# Nanobody designs against a DUF4911 domain-containing protein

The target was a DUF4911 domain-containing protein from Leptotrichiaceae.

Target sequence: MIDYEYIIKIDRKDIDIMNKITEAYEGIGNIRTLSASEGLVKILTNKYFLNDVDLMLEKIRKVFKINVEVLSIKKWEGEI

Starting nanobody sequence: QVQLVETGGGLVQPGGSLRLSCTASGFDIEEYYLRWVRQAPGKGLEWLSGIGPFSGRTTYADSVKGRFTISRDNAKNTLYLQMNSLQPDDTAVYFCAASLNGGSSFGDLNAPMDYWGQGTQVTVSS

The predicted pose of the binder on its target:
């Protein structure tokens, strides 16, 4: 099974609000804060939820006015 | 050896259409954020459209929405820009660009691009 990894960056001031927002999106991936002080968040997902993750990030930008920088999206070779 | 090469530019009448191609070598375009950007004579860079890695989610600048369509063919490692209803103001050099970093938005041209093409001239004139 192939997995995908998003590494994103937000402003440090937005971490607490981001954590609350992403609780509503548990079903589309594993979302974890890597570093609150650096504003780094990791999202693990699969090919079936890639579009949902992208839409979540756009909603976070547009509705909540949080500056979300996508540092990378990588294809993760999972176990078959 | 990494390379992006644009083709398909040329002279076209107002109201006409043109399809630009951008072929990559040395990397897999599916893994990159891909953008079309243009530069009119004596002007700065203007972002037009982008397509995201893997899912292929597309975005457009308001100035071209409804007239331009971005697409990619991963098997041919090629990015396309279909341009319809061209007007003299669309005259520019058109570039494709690729980056692993998506930035804060597709329109954020201050974020570094990993690769740029050499550009292809589009001239819209009667």
């Amino acid at each position: 099974m192939i997995d995908y990894e998003y590494i994103i960056k937000i402003d440090r001031k937005d971490i607490d609000i981001m954590n609350k927002i992403t609780e509503a999106y548990e079903g589309i991936g594993n979302i974890r804060t890597l570093s609150a002080s650096e504003g780094l968040v990791k999202i693990l997902t699969n090919k079936y939820f890639l579009n949902d993750v992208d839409l979540m990030l756009e909603k976070i930008r547009k509705v909540f006015k949080i500056n979300v920088e996508v540092l990378s999206i990588k294809k993760w070779e999972g176990e078959i | 050896q990494v390379q992006l090469v644009e083709t398909g530019g040329g002279l076209v009448q107002p109201g006409g259409s043109l399809r630009l191609s951008c072929t990559a070598s040395g990397f897999d375009i599916e893994e990159y954020y891909l953008r079309w950007v243009r530069q009119a004579p004596g002007k700065g860079l203007e972002w037009l459209s982008g397509i995201g890695p893997f899912s292929g989610r597309t975005t457009y600048a308001d100035s071209v929405k409804g007239r331009f369509t971005i697409s990619r063919d991963n098997a041919k490692n090629t990015l396309y820009l279909q341009m319809n209803s061209l007007q003299p103001d669309d005259t520019a050099v058109y570039f494709c660009a690729a980056s692993l970093n998506g930035g804060s938005s597709f329109g954020d041209l201050n974020a570094p691009m990993d690769y740029w093409g050499q550009g292809t001239q589009v001239t819209v004139s009667s």

All structures and binding outcomes here were computed, not measured.

Design 1. Carrying N101L, the binder was predicted to attach far less firmly than the starting design, which remained the incumbent. Binder Asn101, in CDR3, had rested against Leu71 on a target strand, whereas the leucine variant could not be placed reliably. Leucine is similar in size but has no polar group, which suggested that greasiness alone did not satisfy this site.

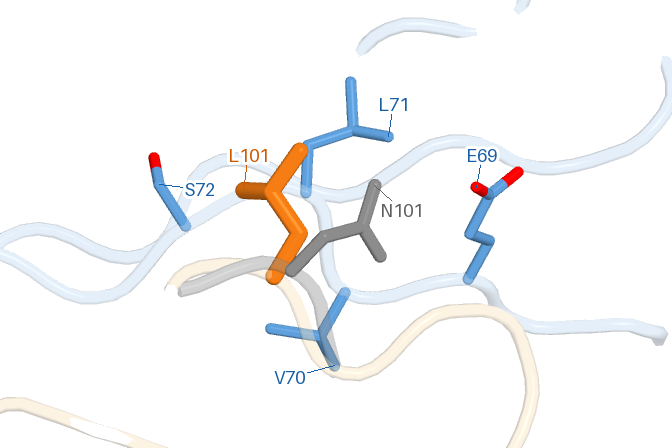
N101L overlaid on the earlier pose, with the old side chain in gray, the new one in orange and target Glu69, Val70, Leu71 and Ser72 in blue. The close-ups each come from a single predicted structure, whose polar contacts are dashed; the text counts only contacts that most of the models share.

Design 2. The L100N variant was a worse predicted binder than the incumbent. Leu100 in the binder's CDR3 had only grazed target Leu71 and Ser72, yet asparagine left the binding mode uncertain. Such light contact did not explain the loss; the leucine may have helped to support its own loop.

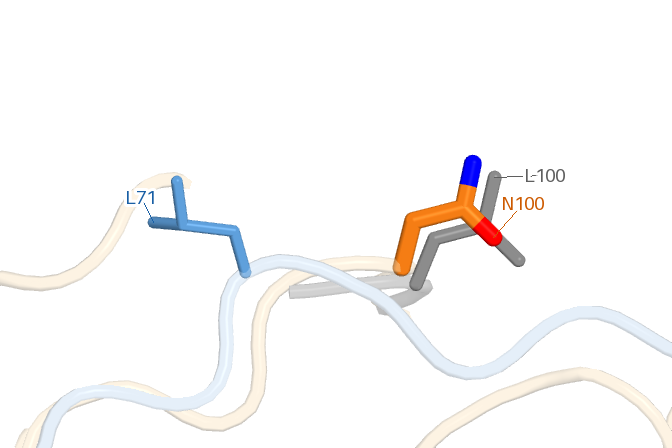
L100N, shown with target Leu71.

Design 3. When G102I was put into the binder, predicted affinity fell. CDR3 Gly102 had formed a main-chain hydrogen bond with the backbone of target Val70, and no dependable complex emerged with isoleucine. A branched side chain probably hindered the close approach that backbone pairing requires.

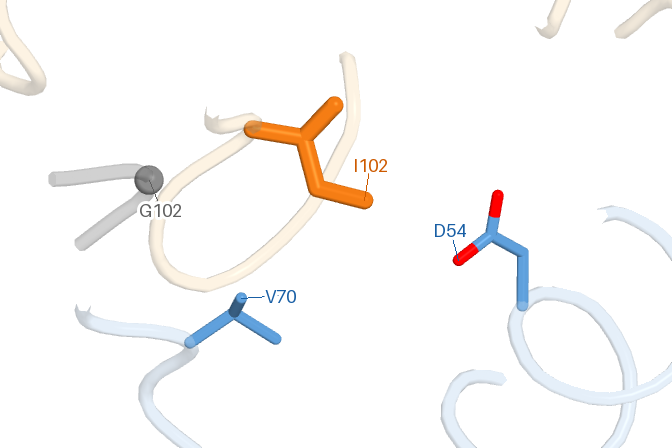
G102I, shown with target Asp54 and Val70.

Design 4. After G103M, the binder showed a large loss in computed affinity relative to the incumbent. Like its CDR3 neighbour, Gly103 had bonded backbone to backbone with target Val70. The methionine variant had no well-defined position on the target, perhaps because this stretch of loop needed the small size or conformational freedom of glycine.

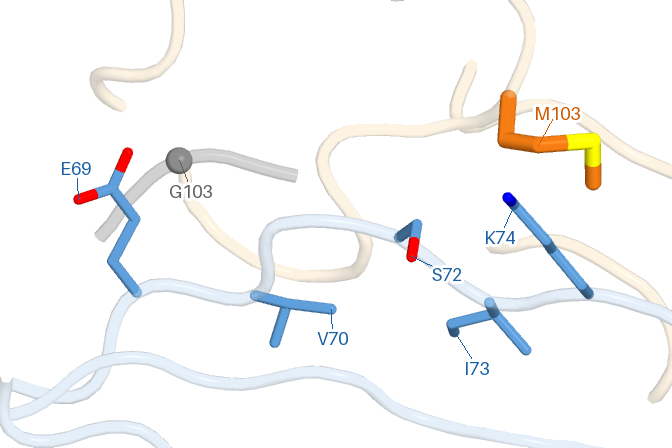
G103M overlaid on the earlier pose, with target Glu69, Val70, Ser72, Ile73 and Lys74.

Design 5. The predicted outcome of P53F+G102M for engagement of the target was a large loss. Binder Pro53, in CDR2, had lain against target Ile73, while binder Gly102 had paired with target Val70. With both enlarged, the model gave no trustworthy arrangement, and the loss could not be assigned to either substitution alone.

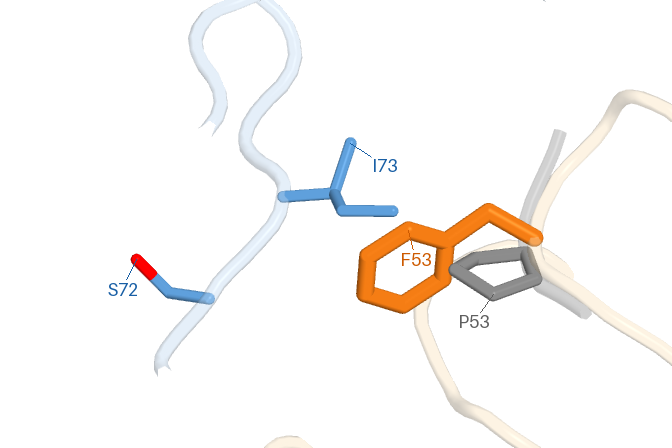
P53F overlaid on the earlier pose, with target Ser72 and Ile73.

Design 6. With N101T, the binder was expected to hold the target far less firmly than the incumbent did. The contact between binder Asn101 and target Leu71 gave way to an uncertain placement. Threonine is polar but branches next to the backbone, so shape and reach appeared to matter here, beyond polarity alone.

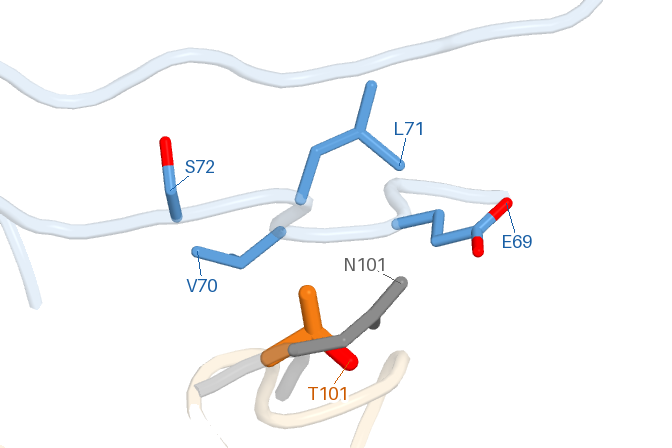
N101T overlaid on the earlier pose, with target Glu69, Val70, Leu71 and Ser72.

Design 7. The N101M variant was modelled as a far worse binder than the incumbent. Where the binder's asparagine had met target Leu71, methionine yielded no convincing complex. Since this flexible, unbranched side chain also fared badly, branching alone was unlikely to explain the earlier losses; a suitably placed polar group may have been missing.

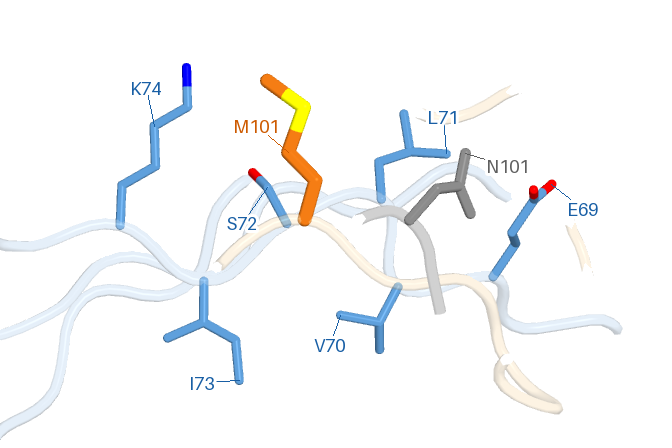
N101M, shown with the target strand from Glu69 to Lys74.

Design 8. When E31D was introduced, predicted affinity held roughly level, and the incumbent was kept. Both glutamate and aspartate at this CDR1 position merely brushed target Ile73. Shortening the side chain while keeping its charge seemed to matter little at the rim of the interface.

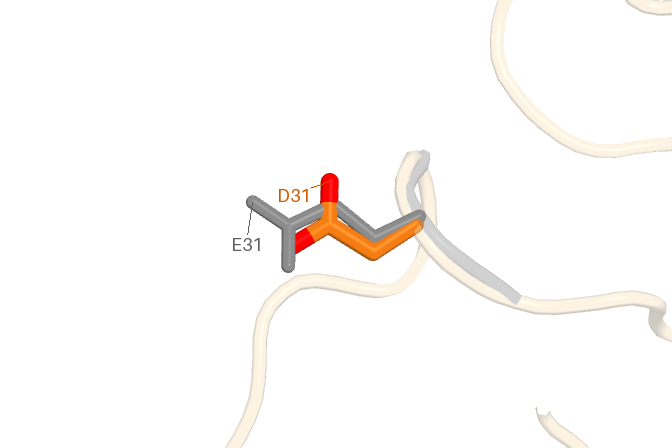
E31D, with no target residue near enough to be drawn.

Design 9. After G52L, the binder showed a gain in predicted affinity and became the new incumbent. Gly52 in CDR2 had made no lasting contact with the target, but leucine packed against Asp54 on the target helix. Binder Phe54 also picked up a contact with target Lys74. The leucine plausibly filled spare room beside the helix, since even a charged residue offers carbon atoms to pack against.

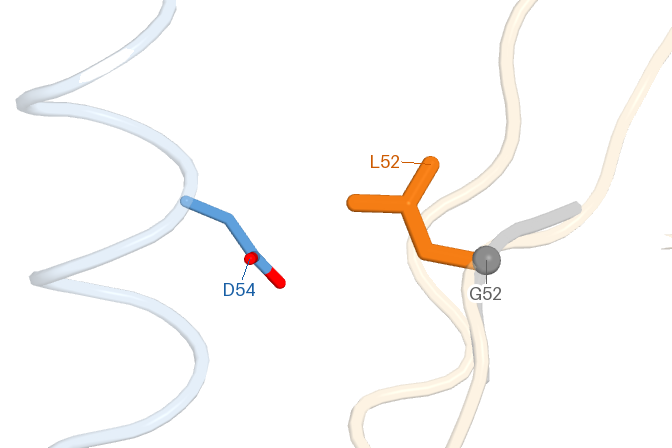
G52L, shown with target Asp54.

Design 10. The computed outcome of Y33F, added to G52L, was an improvement, and both substitutions were carried forward. In CDR1, phenylalanine sat against target Val70 and Ile73 just as tyrosine had. These nonpolar strand residues may have suited a ring without a hydroxyl, a group that is costly to bury unpaired. The gain came despite the loss of a hydrogen bond that binder Asn101 had made to target Glu69 in the preceding design.

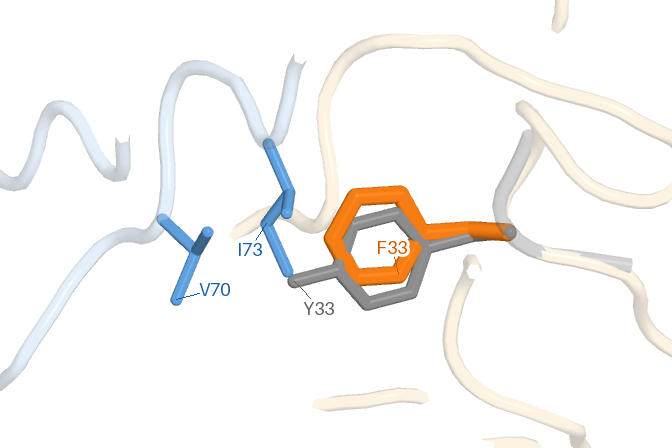
Y33F, shown with target Val70 and Ile73.

Design 11. Carrying F54Y+N101Y, the binder was predicted to attach more firmly, and it became the incumbent. Binder Tyr54 kept the contacts of phenylalanine with target Tyr4, Ile73, Lys74 and Lys75. Binder Tyr101 still met target Leu71, and it also packed against target Glu69 and hydrogen-bonded to it. A ring tipped with a hydroxyl seemed well matched to this part nonpolar, part acidic patch, although the shares of the two substitutions in the gain were not separated.

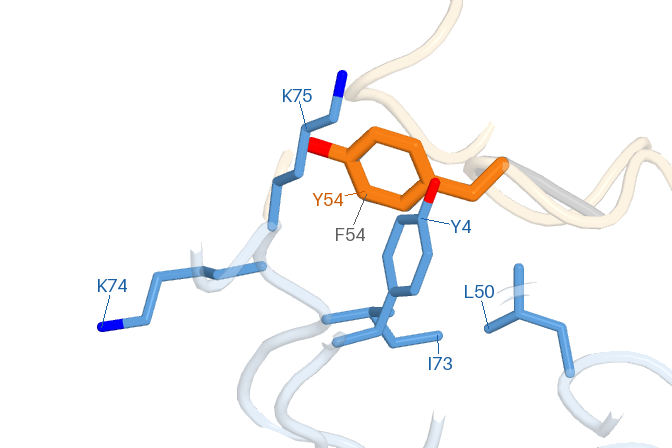
F54Y, shown with target Tyr4, Leu50, Ile73, Lys74 and Lys75.

Design 12. The Y101L variant was a far worse predicted binder than the incumbent. Leucine lost both the packing and the hydrogen bond with target Glu69 and only skimmed target Leu71. Binder Gly103 and Ser104 also lost their backbone hydrogen bonds to target Arg61, suggesting that the tyrosine had helped to seat the adjoining part of CDR3.

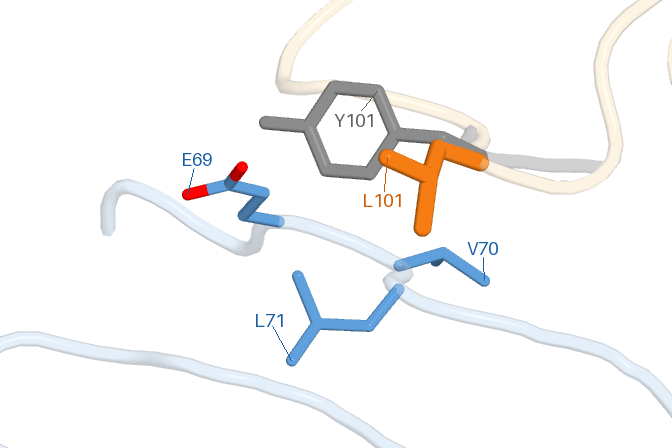
Y101L, shown with target Glu69, Val70 and Leu71.

Design 13. When Y54G was put into the incumbent, computed affinity fell sharply. Binder Tyr54 had spanned target Tyr4, Ile73, Lys74 and Lys75, and without its ring the complex could not be modelled with confidence. Glycine probably removed an important packing surface and may also have loosened CDR2.

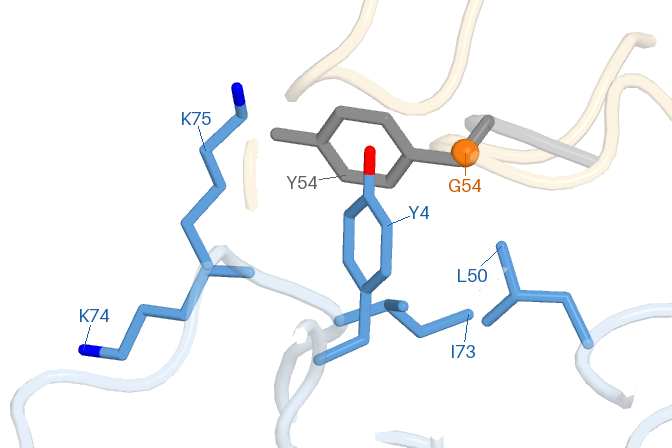
Y54G, shown with target Tyr4, Leu50, Ile73, Lys74 and Lys75.

Design 14. After S104G, the binder showed a large loss in predicted affinity relative to the incumbent. CDR3 Ser104 had made a backbone hydrogen bond to target Arg61 and a hydrogen bond to target Asn67, whereas glycine only grazed target Val68 and Glu69. Binder Tyr101 left target Glu69 for Ser72 and Lys74, binder Gly103 lost its bond to target Arg61, and binder Phe33 gained contact with target Ser72. The added flexibility may have let the loop slip along the strand.

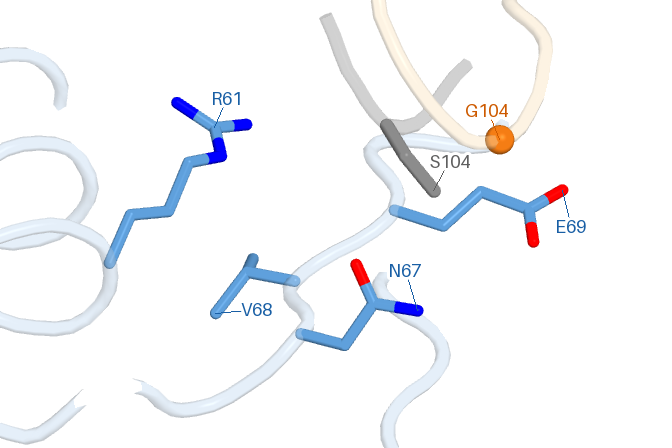
S104G, shown with target Arg61, Asn67, Val68 and Glu69.

Design 15. The modelled outcome of Y54Q+S55H for engagement of the target was a large loss. In the incumbent's CDR2, Tyr54 had covered the target strands, while Ser55 had touched Leu50 and hydrogen-bonded to Asp54 on the target helix. The variant found no reliable placement. Removal of the ring, crowding by histidine, or both could have been responsible.

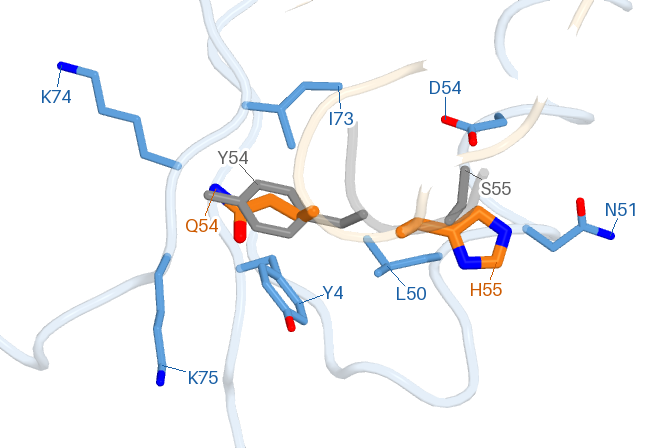
Y54Q+S55H, shown with target residues including Tyr4, Leu50, Asp54 and Ile73.

Design 16. With P53V+Y54V, the binder was expected to attach far less firmly than the incumbent. Binder Pro53 and Tyr54 had both leaned on target Ile73, and the variant's position on the target was unresolved. Valine offers neither the backbone restraint of proline nor the broad face of tyrosine, and either deficit may have counted.

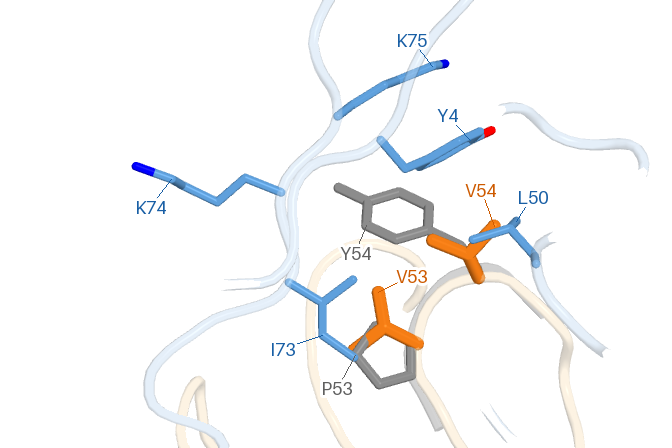
P53V+Y54V overlaid on the earlier pose, with target Tyr4, Leu50, Ile73, Lys74 and Lys75.

Design 17. The S104K variant was predicted to be about as good a binder as the incumbent and was not carried forward. Lysine kept the backbone hydrogen bond to target Arg61 and traded the bond to target Asn67 for packing against target Glu69. Taken with S104G, this suggested that backbone geometry mattered more here than the serine hydroxyl.

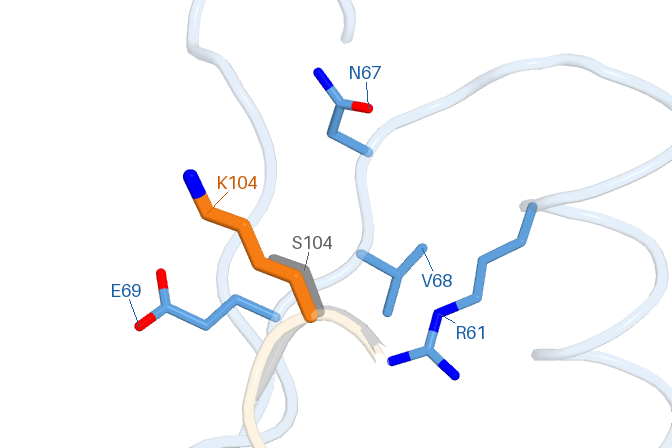
S104K, shown with target Arg61, Asn67, Val68 and Glu69.

Design 18. When Y101L+G103S was introduced, predicted affinity fell far below that of the incumbent. Binder Leu101 lost target Glu69 and scarcely reached target Leu71. Binder Ser103 kept the backbone pairing with target Val70, but binder Gly102 switched its pairing to target Leu71, and neither Ser103 nor Ser104 of the binder bonded to target Arg61. New contacts, from binder Phe33 to target Ser72 and binder Ser104 to target Glu69, did not compensate. Y101L alone had already caused a large loss, so the effect of G103S remained unclear.

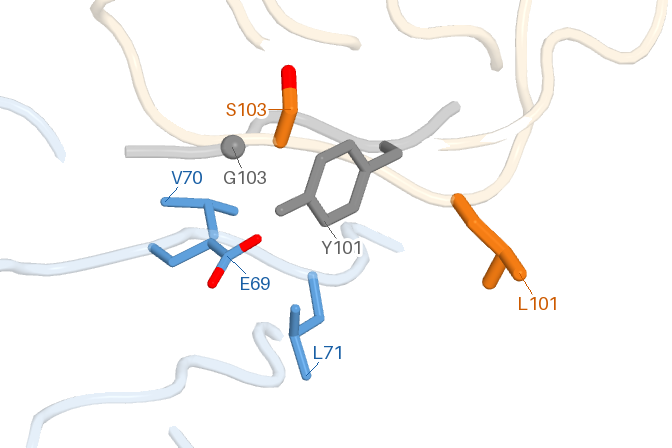
Y101L+G103S, shown with target Glu69, Val70 and Leu71.

The best design overall was design 11, carrying Y33F+G52L+F54Y+N101Y. It was predicted to bind far better than the starting design, and its interface was modelled with moderate confidence.

Final sequence: QVQLVETGGGLVQPGGSLRLSCTASGFDIEEYFLRWVRQAPGKGLEWLSGILPYSGRTTYADSVKGRFTISRDNAKNTLYLQMNSLQPDDTAVYFCAASLYGGSSFGDLNAPMDYWGQGTQVTVSS

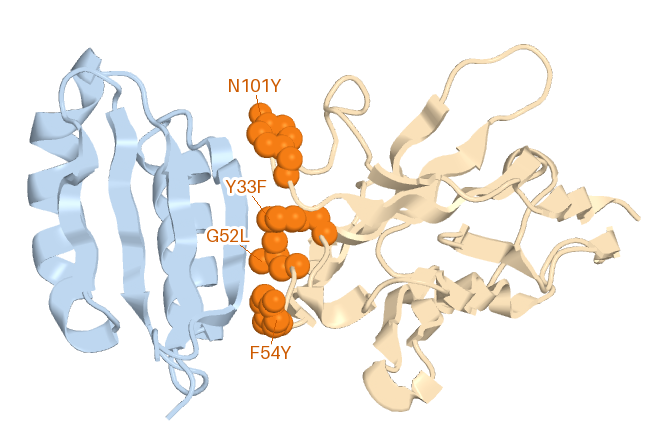
The final complex, with the target in pale blue, the binder in pale orange and the side chains that differ from the start as orange spheres.

The predictions favored a binder that paired its CDR3 backbone with the target strand at Val70 and laid aromatic rings along that strand. In CDR3, this meant glycine at 102 and 103, with tyrosine at 101 to reach target Glu69 and Leu71. Binder position 104 accepted serine or lysine, both of which preserved the backbone bond to target Arg61.

In CDR1, they favored phenylalanine at 33 against target Val70 and Ile73, while binder position 31 tolerated either acidic residue. In CDR2, the best design kept Pro53 and an aromatic ring at 54, the latter covering target Tyr4 and Ile73 to Lys75. Binder Leu52 and Ser55 met the target helix at Asp54. Binder Arg57, which was never varied, packed against target Leu55 and formed a salt bridge with target Glu58.

The predictions disfavored leucine, methionine or threonine at binder position 101, bulky residues at 102 or 103, asparagine at 100, and glycine at 54 or 104. Replacements of binder Pro53 and Ser55 also fared poorly, but were tried only alongside other substitutions.